# Mutating an antibody Fv against Regulator of G-protein signaling 3

The binder covers a mostly helical surface of Regulator of G-protein signaling 3, where small nonpolar patches and an aromatic loop residue lie among arginines and acidic side chains.

Target: MEMFSRQQKQLLLLSFANVPSFLHRPTPEEALKWGDSLEKLLLHKYGLAAFRAFLRTEFSEENLEFWLACEEFKKIKSQSKMVSKAKKIFAEYIAIQSCKEVNLDSYTREHTKENLQNITRSCFDLAQKRIYGLMEKDSYPRFLRSDLYLDIINQKKGSSPL

Starting Fv: VH: QVQLVQSGAEVKKPGASVKVSCKASGYISDKLGVSWVRQAPGQGIEWMGWIRPYDGKTNYAQKVQGRVTMTTDRSTSTAYMDLRSLRSDDTAVYYCARKYYEESSDGNYYEEKDVWGQGTTVTVSS VL: DVVMTQSPLSLPVTLGQPASISCRSSQSLLYDGLITFLNWFQQRPGQSPRRLIYKGSNRDSGVPDRFSGSGSGTDFTLKISRVEAEDVGFYYCMQSLERPLTFGGGTKVEIK

Folding the sequences together gives this model.
């Protein structure tokens, strides 16, 4: 099942694929809306970049990268490319001791492994939902109380990327 | 106040193994990682790897890949670094280090804290 | 691996005078224009390292304001505005952008 509308998914794909080396700083009012939901944070180009940078400070950026990879996977039209991509995603993010292994319970990991026997667009849906939930319950609340986010919403003498 | 207390000094022969412990006193989240670094005599600091206690996720430096295993015991708040097939150039002081968050006194912000163990001297000599 | 090049190796300083330590990285440490993944550590004689500066210029809590970090992309500086006796020891820069995490070679600060 899709996490966001088709228009929202299109925006996420473009944001992931085309993140520039610099982004225009949002207004504090704009950034305050990211506190309403993880969805609003991820749909904003600057917000997505800020959250990814925050996750990197905690060595958990693979959670967001996996989630985004699953969104792109569901848009693949060629069955052969879909099979190839599914195997890459599993090897990179799900296989035990993989370099970007995400935190999944054993049931979800085995369920996803079984889905590789007959790959469909939904084969990562449970894992993707679990990882989104982990970010929503853990990393996202910490981000909202982090120096990074607080500086963005309080721009007076705030931190500079320089 | 959080402290990291490491196991005592070790003297080993080449080819042996060493296991260094790092016990946290005080509460810290098991969702953030423990880094291990080492410092050879008169040398700089070299990162060896990282483990997250919550799920046991690890990342090892290439130079020690295949010879190191990092583990945790969540019930005792202790991290372990096991280095095998020791060589003389493994002689170093080994440190564990953690980032953790404390709530500010008013509860509105997280303050990021950095804490290191006291170090464990491992000497490898024939 | 990201190479961190630190200078000078040895920095004798007169008490009360400024000290400046340079660090250069083999690639930019500025992530997406948002975070500079550069840290500075102090290691006093016989002690464990202690972080002084994170994100390029942010002082850790409890670090005296005579310590400041600055720089851009690949070139960074740690400054001590007035060196005190307790500042003797080694100073290391460290990048945390890419794994493996890598340190500079260190700078020994000592009193003349």
């Amino acid at each position: 099942m899709e996490m966001f509308s088709r228009q929202q998914k299109q925006l996420l794909l473009l944001s992931f694929a085309n993140v520039p080396s610099f982004l225009h700083r949002p207004t504090p009012e704009e950034a305050l809306k990211w506190g309403d939901s993880l969805e609003k944070l991820l749909l904003h180009k600057y917000g997505l970049a800020a959250f990814r940078a925050f996750l990197r400070t905690e060595f958990s950026e693979e959670n967001l990268e996996f989630w985004l990879a699953c969104e792109e996977f569901k848009k693949i039209k060629s069955q052969s490319k879909m099979v190839s991509k599914a195997k890459k995603i599993f090897a990179e993010y799900i296989a035990i001791q993989s370099c970007k292994e995400v935190n999944l319970d054993s049931y979800t990991r085995e369920h996803t492994k079984e889905n590789l026997q007959n790959i469909t667009r939904s084969c990562f849906d449970l894992a993707q939902k679990r990882i989104y939930g982990l970010m929503e319950k853990d990393s996202y609340p910490r981000f909202l109380r982090s120096d990074l986010y607080l500086d963005i919403i309080n721009q007076k003498k705030g931190s500079s990327p320089l | 106040q959080v402290q990291l207390v490491q196991s005592g000094a070790e003297v080993k022969k080449p080819g042996a193994s060493v296991k260094v412990s790092c016990k946290a006193s005080g509460y810290i989240s098991d969702k953030l990682g423990v880094s291990w670094v080492r410092q050879a005599p008169g040398q700089g600091i070299e990162w060896m790897g990282w483990i997250r206690p919550y799920d046991g996720k690890t990342n090892y430096a290439q130079k020690v890949q295949g010879r190191v295993t990092m583990t945790t015991d969540r019930s005792t708040s202790t991290a372990y670094m096991d280095l095998r097939s020791l060589r003389s150039d493994d002689t170093a002081v080994y440190y564990c280090a953690r980032k953790y968050y404390e709530e500010s006194s008013d509860g509105n912000y997280y303050e990021e804290k950095d804490v290191w163990g006291q170090g464990t001297t491992v000497t490898v000599s024939s | 691996d990201v190479v961190m090049t630190q200078s000078p190796l040895s920095l004798p300083v007169t008490l009360g005078q400024p000290a400046s330590i340079s660090c250069r990285s083999s690639q930019s440490l500025l992530y997406d224009g948002l975070i500079t993944f550069l840290n500075w550590f102090q290691q006093r004689p016989g002690q464990s390292p202690r972080r002084l500066i994170y994100k390029g210029s942010n002082r850790d809590s409890g670090v005296p304001d005579r310590f400041s970090g600055s720089g851009s992309g690949t070139d960074f500086t740690l400054k001590i505005s007035r060196v005190e006796a307790e500042d003797v020891g080694f100073y290391y820069c460290m990048q945390s952008l890419e794994r493996p995490l890598t340190f500079g070679g260190g700078t020994k600060v000592e009193i003349k």

All structures and changes in binding here are computed, not measured. Numbering runs sequentially along each chain. Binder residues are labelled heavy or light, and all others belong to the target. Each mutant is built on and compared with the current lead, initially the starting Fv.

## Heavy R52T/D55F and light I35G

This mutant is expected to be a much weaker binder and is dropped. No reliable pose emerges, leaving only the old contacts to interpret. Heavy R52 skims the target around E62, heavy D55 rests on N103, and light I35 packs against A53, T57 and L148. Glycine plausibly leaves that last patch uncovered, though any of the three mutations could be responsible.

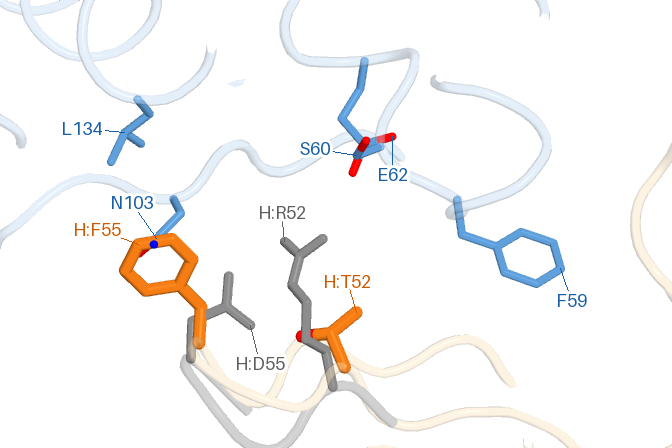
Heavy R52T/D55F is overlaid on the starting pose near target F59, S60, E62 and N103, with old side chains gray, new ones orange and target residues blue. Only one of the repeated predictions is pictured each time, with dashes for its possible hydrogen bonds; the text goes by what most predictions agree on, which may be fewer bonds.

## Heavy L32I and light D32L

The pair gives a predicted gain and becomes the current lead. Light D32 hardly reaches the target, whereas leucine packs against A49 and R52. Heavy I32 loosens the contact with E58, and heavy K31 loses its salt bridge to D138. The new nonpolar packing may outweigh those losses.

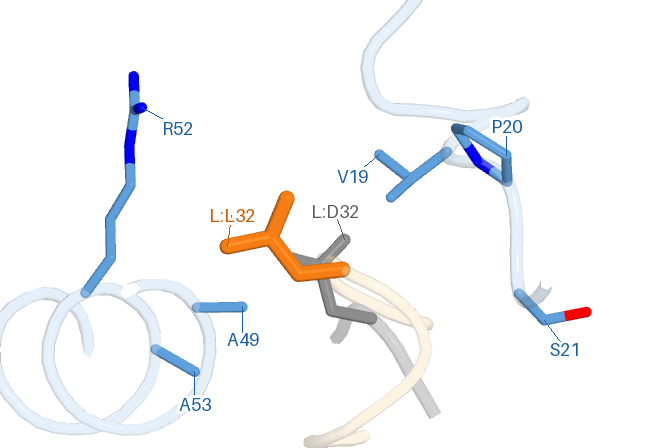
Light D32L is shown with target P20, A49, R52 and A53.

## Heavy V34I/Y110L

These mutations are expected to help, and both carry forward. Heavy L110 keeps the tyrosine's packing on R142 and R145 and its backbone hydrogen bond with R145, but gives up the side-chain hydrogen bond. Light K55 also loses a salt bridge to D147. Heavy position 34 has no steady target contact either way, so the contacts don't explain the gain.

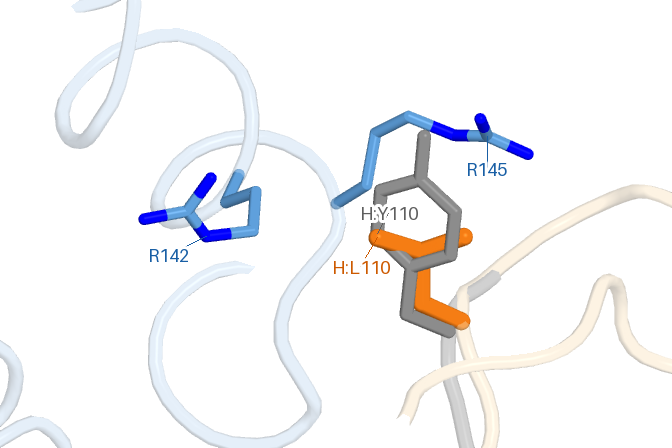
Heavy Y110L is shown beside target R142 and R145.

## Heavy I32L/Y54A and light S57T

This is a better predicted binder and takes over as the current lead. Restoring heavy L32 recovers packing on E58, heavy A54 gives up the tyrosine's contact with N103, and light position 57 stays off the interface. Heavy R52 gains a salt bridge to E62, and light Y31 hydrogen-bonds to E61 as light R99 loses its bridge there. The benefit may come partly from this rearrangement.

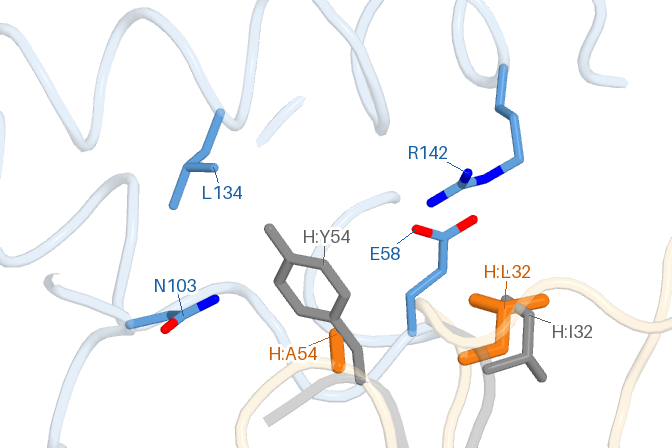
Heavy I32L/Y54A is shown with target E58, N103, L134 and R142.

## Heavy A54Y/K99R/Y109H

Predicted binding is about the same, so the current lead stays. Heavy R99 donates a hydrogen bond to the T57 backbone just as lysine does, heavy H109 keeps L150 but loses K157, and heavy Y54 only grazes the target. Salt bridges to D138 and E61 return while heavy R52 loses its bridge to E62, perhaps an even trade.

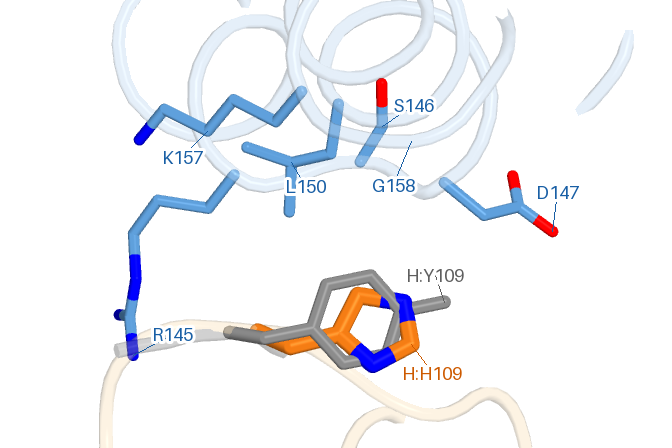
Heavy Y109H is shown near target D147, L150 and K157.

## Heavy L32P and light L32E/E98Q

The result is a predicted loss, and nothing is kept. Light E32 retains its packing and adds a salt bridge to target R52, but light Q98, being neutral, forfeits the one to R56. Light Y31 also loses hydrogen bonds to R52 and E61. Heavy P32 still packs on E58, although proline could strain its loop. The new charge pair apparently cannot compensate.

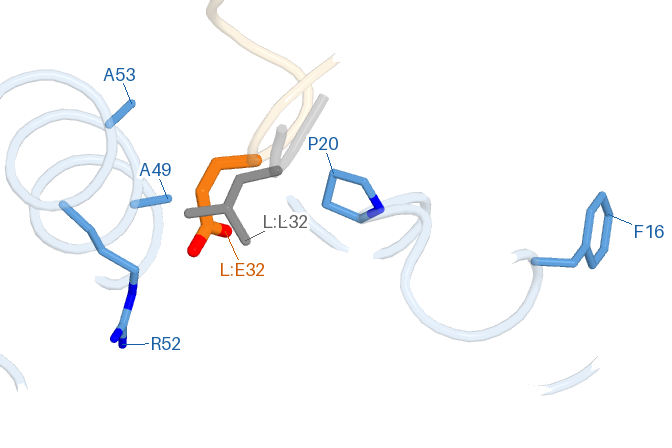
Light L32E is shown with target A49, R52 and A53.

## Heavy Y109E and light G33S/L34I

Little change in binding is predicted, and the mutant is set aside. Light I34 covers Y46, A49, A50 and A53 as leucine does and adds L148, while light S33 brushes F22. Heavy E109 keeps L150 and forms a salt bridge to K156, but sits near the negative D147, so attraction and repulsion may cancel.

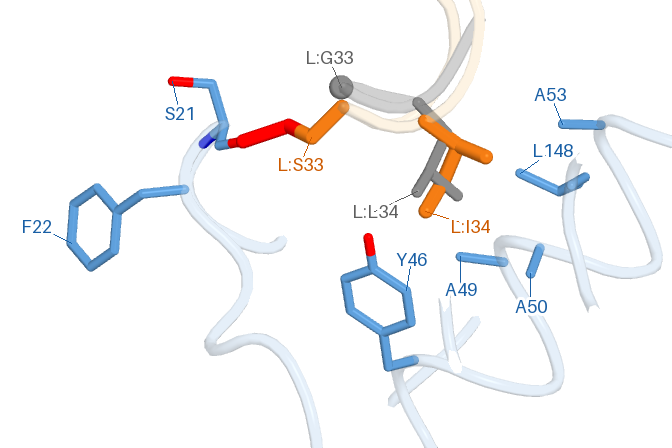
Light G33S/L34I is shown near target F22, Y46, A49, A50, A53 and L148.

## Heavy K99Y and light R99L/L101V

Together these are predicted to destabilize the complex severely, and they are discarded. The mutant has no trustworthy pose. In the current lead, heavy K99 hydrogen-bonds to the T57 backbone, light L101 packs on F59, and light R99 lies at that ring's fringe. A bulky tyrosine may not fit where lysine and arginine do, and the shorter valine may miss F59.

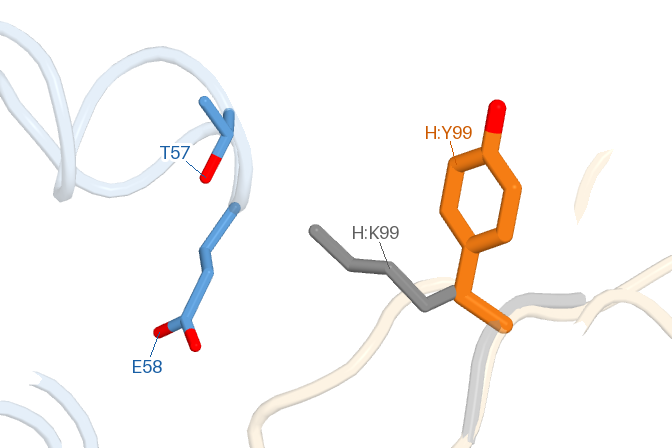
Heavy K99Y is overlaid on the current lead's pose beside target T57 and E58.

## Heavy I28T/Y109H

This pair is predicted to be roughly neutral and is not adopted. Heavy position 28 makes no lasting contact with either side chain. Heavy H109 again holds L150 and releases K157, suggesting that the K157 contact contributes little.

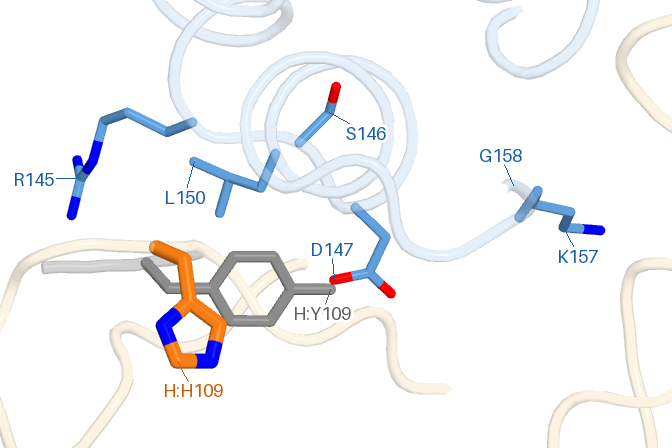
Heavy Y109H is shown with target R145, D147, L150 and K157.

## Heavy D55R/L110V

The mutations are expected to hurt, so the current lead stands. Heavy R55 adds a hydrogen bond to N103. Heavy V110 still touches R145 but loses the backbone hydrogen bond and the packing on R142, possibly because valine is shorter and branches close to the backbone. Hydrogen bonds from light Y31 to target R52 and light Y54 to D147 also disappear.

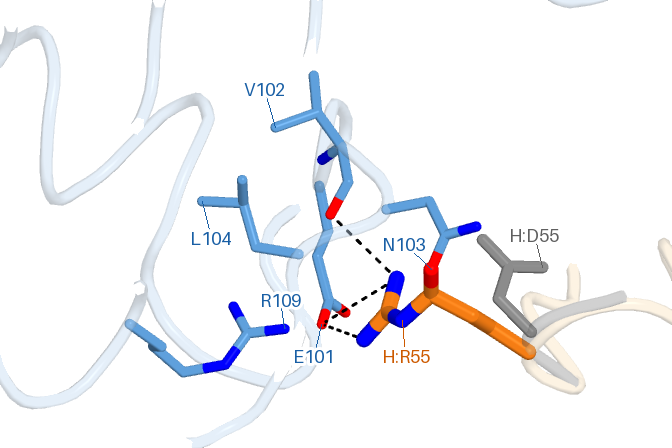
Heavy D55R is shown near target E101, N103 and R109.

## Heavy K31Y/R52Y

Neither a clear gain nor a loss is predicted, and the pair is left behind. Heavy Y31 adds L134 to the lysine's packing on D138. Heavy Y52 packs on N103 in place of bonding to the F59 backbone and E62, and heavy K57 loses its E62 salt bridge too. New hydrogen bonds from heavy D55 to N103 and heavy T58 to Q97 may make up the difference.

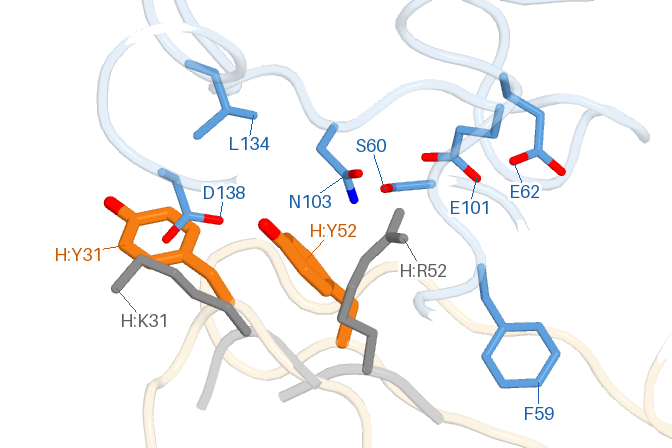
Heavy K31Y/R52Y is shown with target F59, E62, N103, L134 and D138.

## Heavy Y101G and light Y54M

This mutant is a poorer predicted binder and goes no further. Heavy Y101 hydrogen-bonds to E58 and packs on R142, and glycine does neither. Light M54 lacks the hydroxyl that bonds to D147. Each mutation removes a hydrogen bond to a target carboxylate, so either or both could explain the loss.

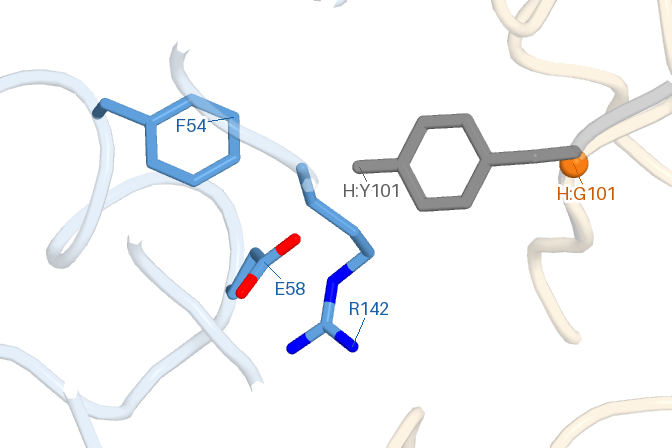
Heavy Y101G is shown beside target F54, E58 and R142.

## Heavy L32P/L110V

A large loss is predicted, and the pair is rejected. Heavy P32 now has no steady hold on E58, while heavy V110 again loses R142 and the backbone bond to R145. Both mutations appeared in earlier mutants with predicted losses, which suggests that leucine suits both sites, though neither is tested alone.

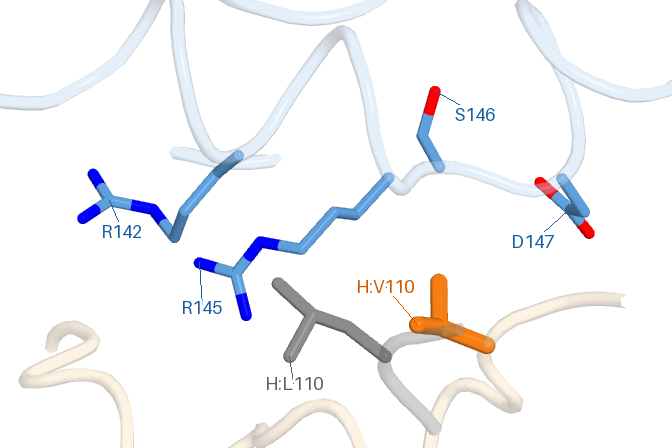
Heavy L110V is shown near target R142 and R145.

## Light S96T/L101I

Binding is expected to stay essentially level, leaving the current lead in place. Light I101 packs on F59 as leucine does, and light T96, like serine, only skims it. These conservative swaps appear to preserve the cover over the ring.

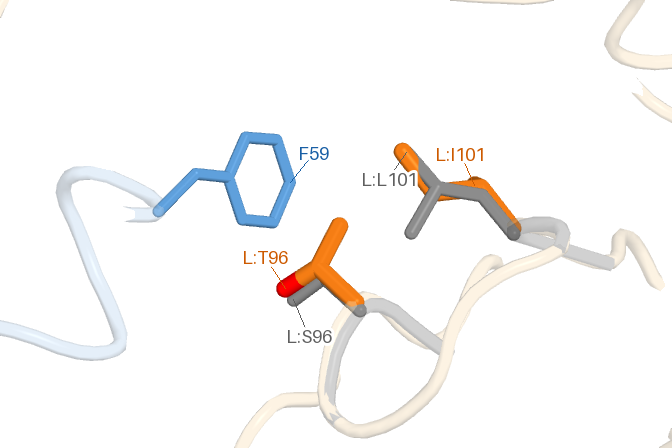
Light S96T/L101I is shown around target F59.

## Heavy N108F/Y109T and light S96T

The prediction is again for comparable binding, and these are not kept. Heavy F108 trades the asparagine's contacts with G158 and S159 for packing on R145 and L150 and a backbone hydrogen bond to R145. Heavy T109 retains L150 but loses K157, and light T96 stays marginal at F59. The new packing may offset these losses and that of the bond from light Y54 to D147.

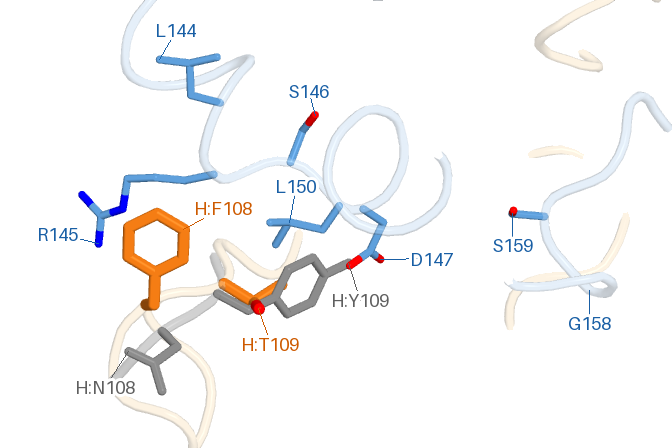
Heavy N108F/Y109T is shown with target R145, L150, G158 and S159.

## The final design and what the target wants

The best design carries heavy V34I/Y54A/Y110L and light D32L/S57T. It is expected to be a much stronger binder than the start, with a confidently modelled interface.

Final Fv: VH: QVQLVQSGAEVKKPGASVKVSCKASGYISDKLGISWVRQAPGQGIEWMGWIRPADGKTNYAQKVQGRVTMTTDRSTSTAYMDLRSLRSDDTAVYYCARKYYEESSDGNYLEEKDVWGQGTTVTVSS VL: DVVMTQSPLSLPVTLGQPASISCRSSQSLLYLGLITFLNWFQQRPGQSPRRLIYKGTNRDSGVPDRFSGSGSGTDFTLKISRVEAEDVGFYYCMQSLERPLTFGGGTKVEIK

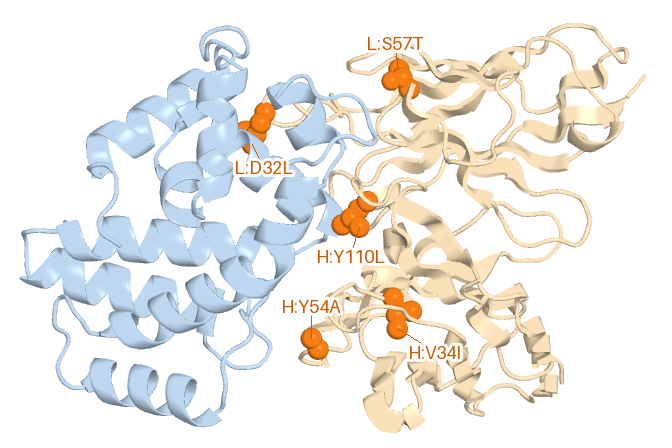
The final complex is shown with the target pale blue, the binder pale orange and side chains that differ from the start as orange spheres.

The predictions favor nonpolar cover over target Y46, A49, A50, A53 and L148, supplied by light L32, L34 and I35, and over F59, supplied by heavy W50 and light L101. Isoleucine also appears acceptable at light 34 and 101. Leucine is favored at heavy 32, against E58, and at heavy 110, against R142 and R145.

Around that packing, the models favor matched polar partners: lysine or arginine at heavy 99 for the T57 backbone, tyrosines at heavy 101 and light 54 for E58 and D147, and glutamates at light 98 and heavy 103 for R56 and R145. Heavy 109 and the contacts with E62 look more negotiable.

Because the mutations come in groups, the warnings are inferences. The predictions argue against glycine at light 35 or heavy 101, proline at heavy 32, valine at heavy 110, tyrosine at heavy 99, and giving up the salt bridge to R56 for a new one to target R52.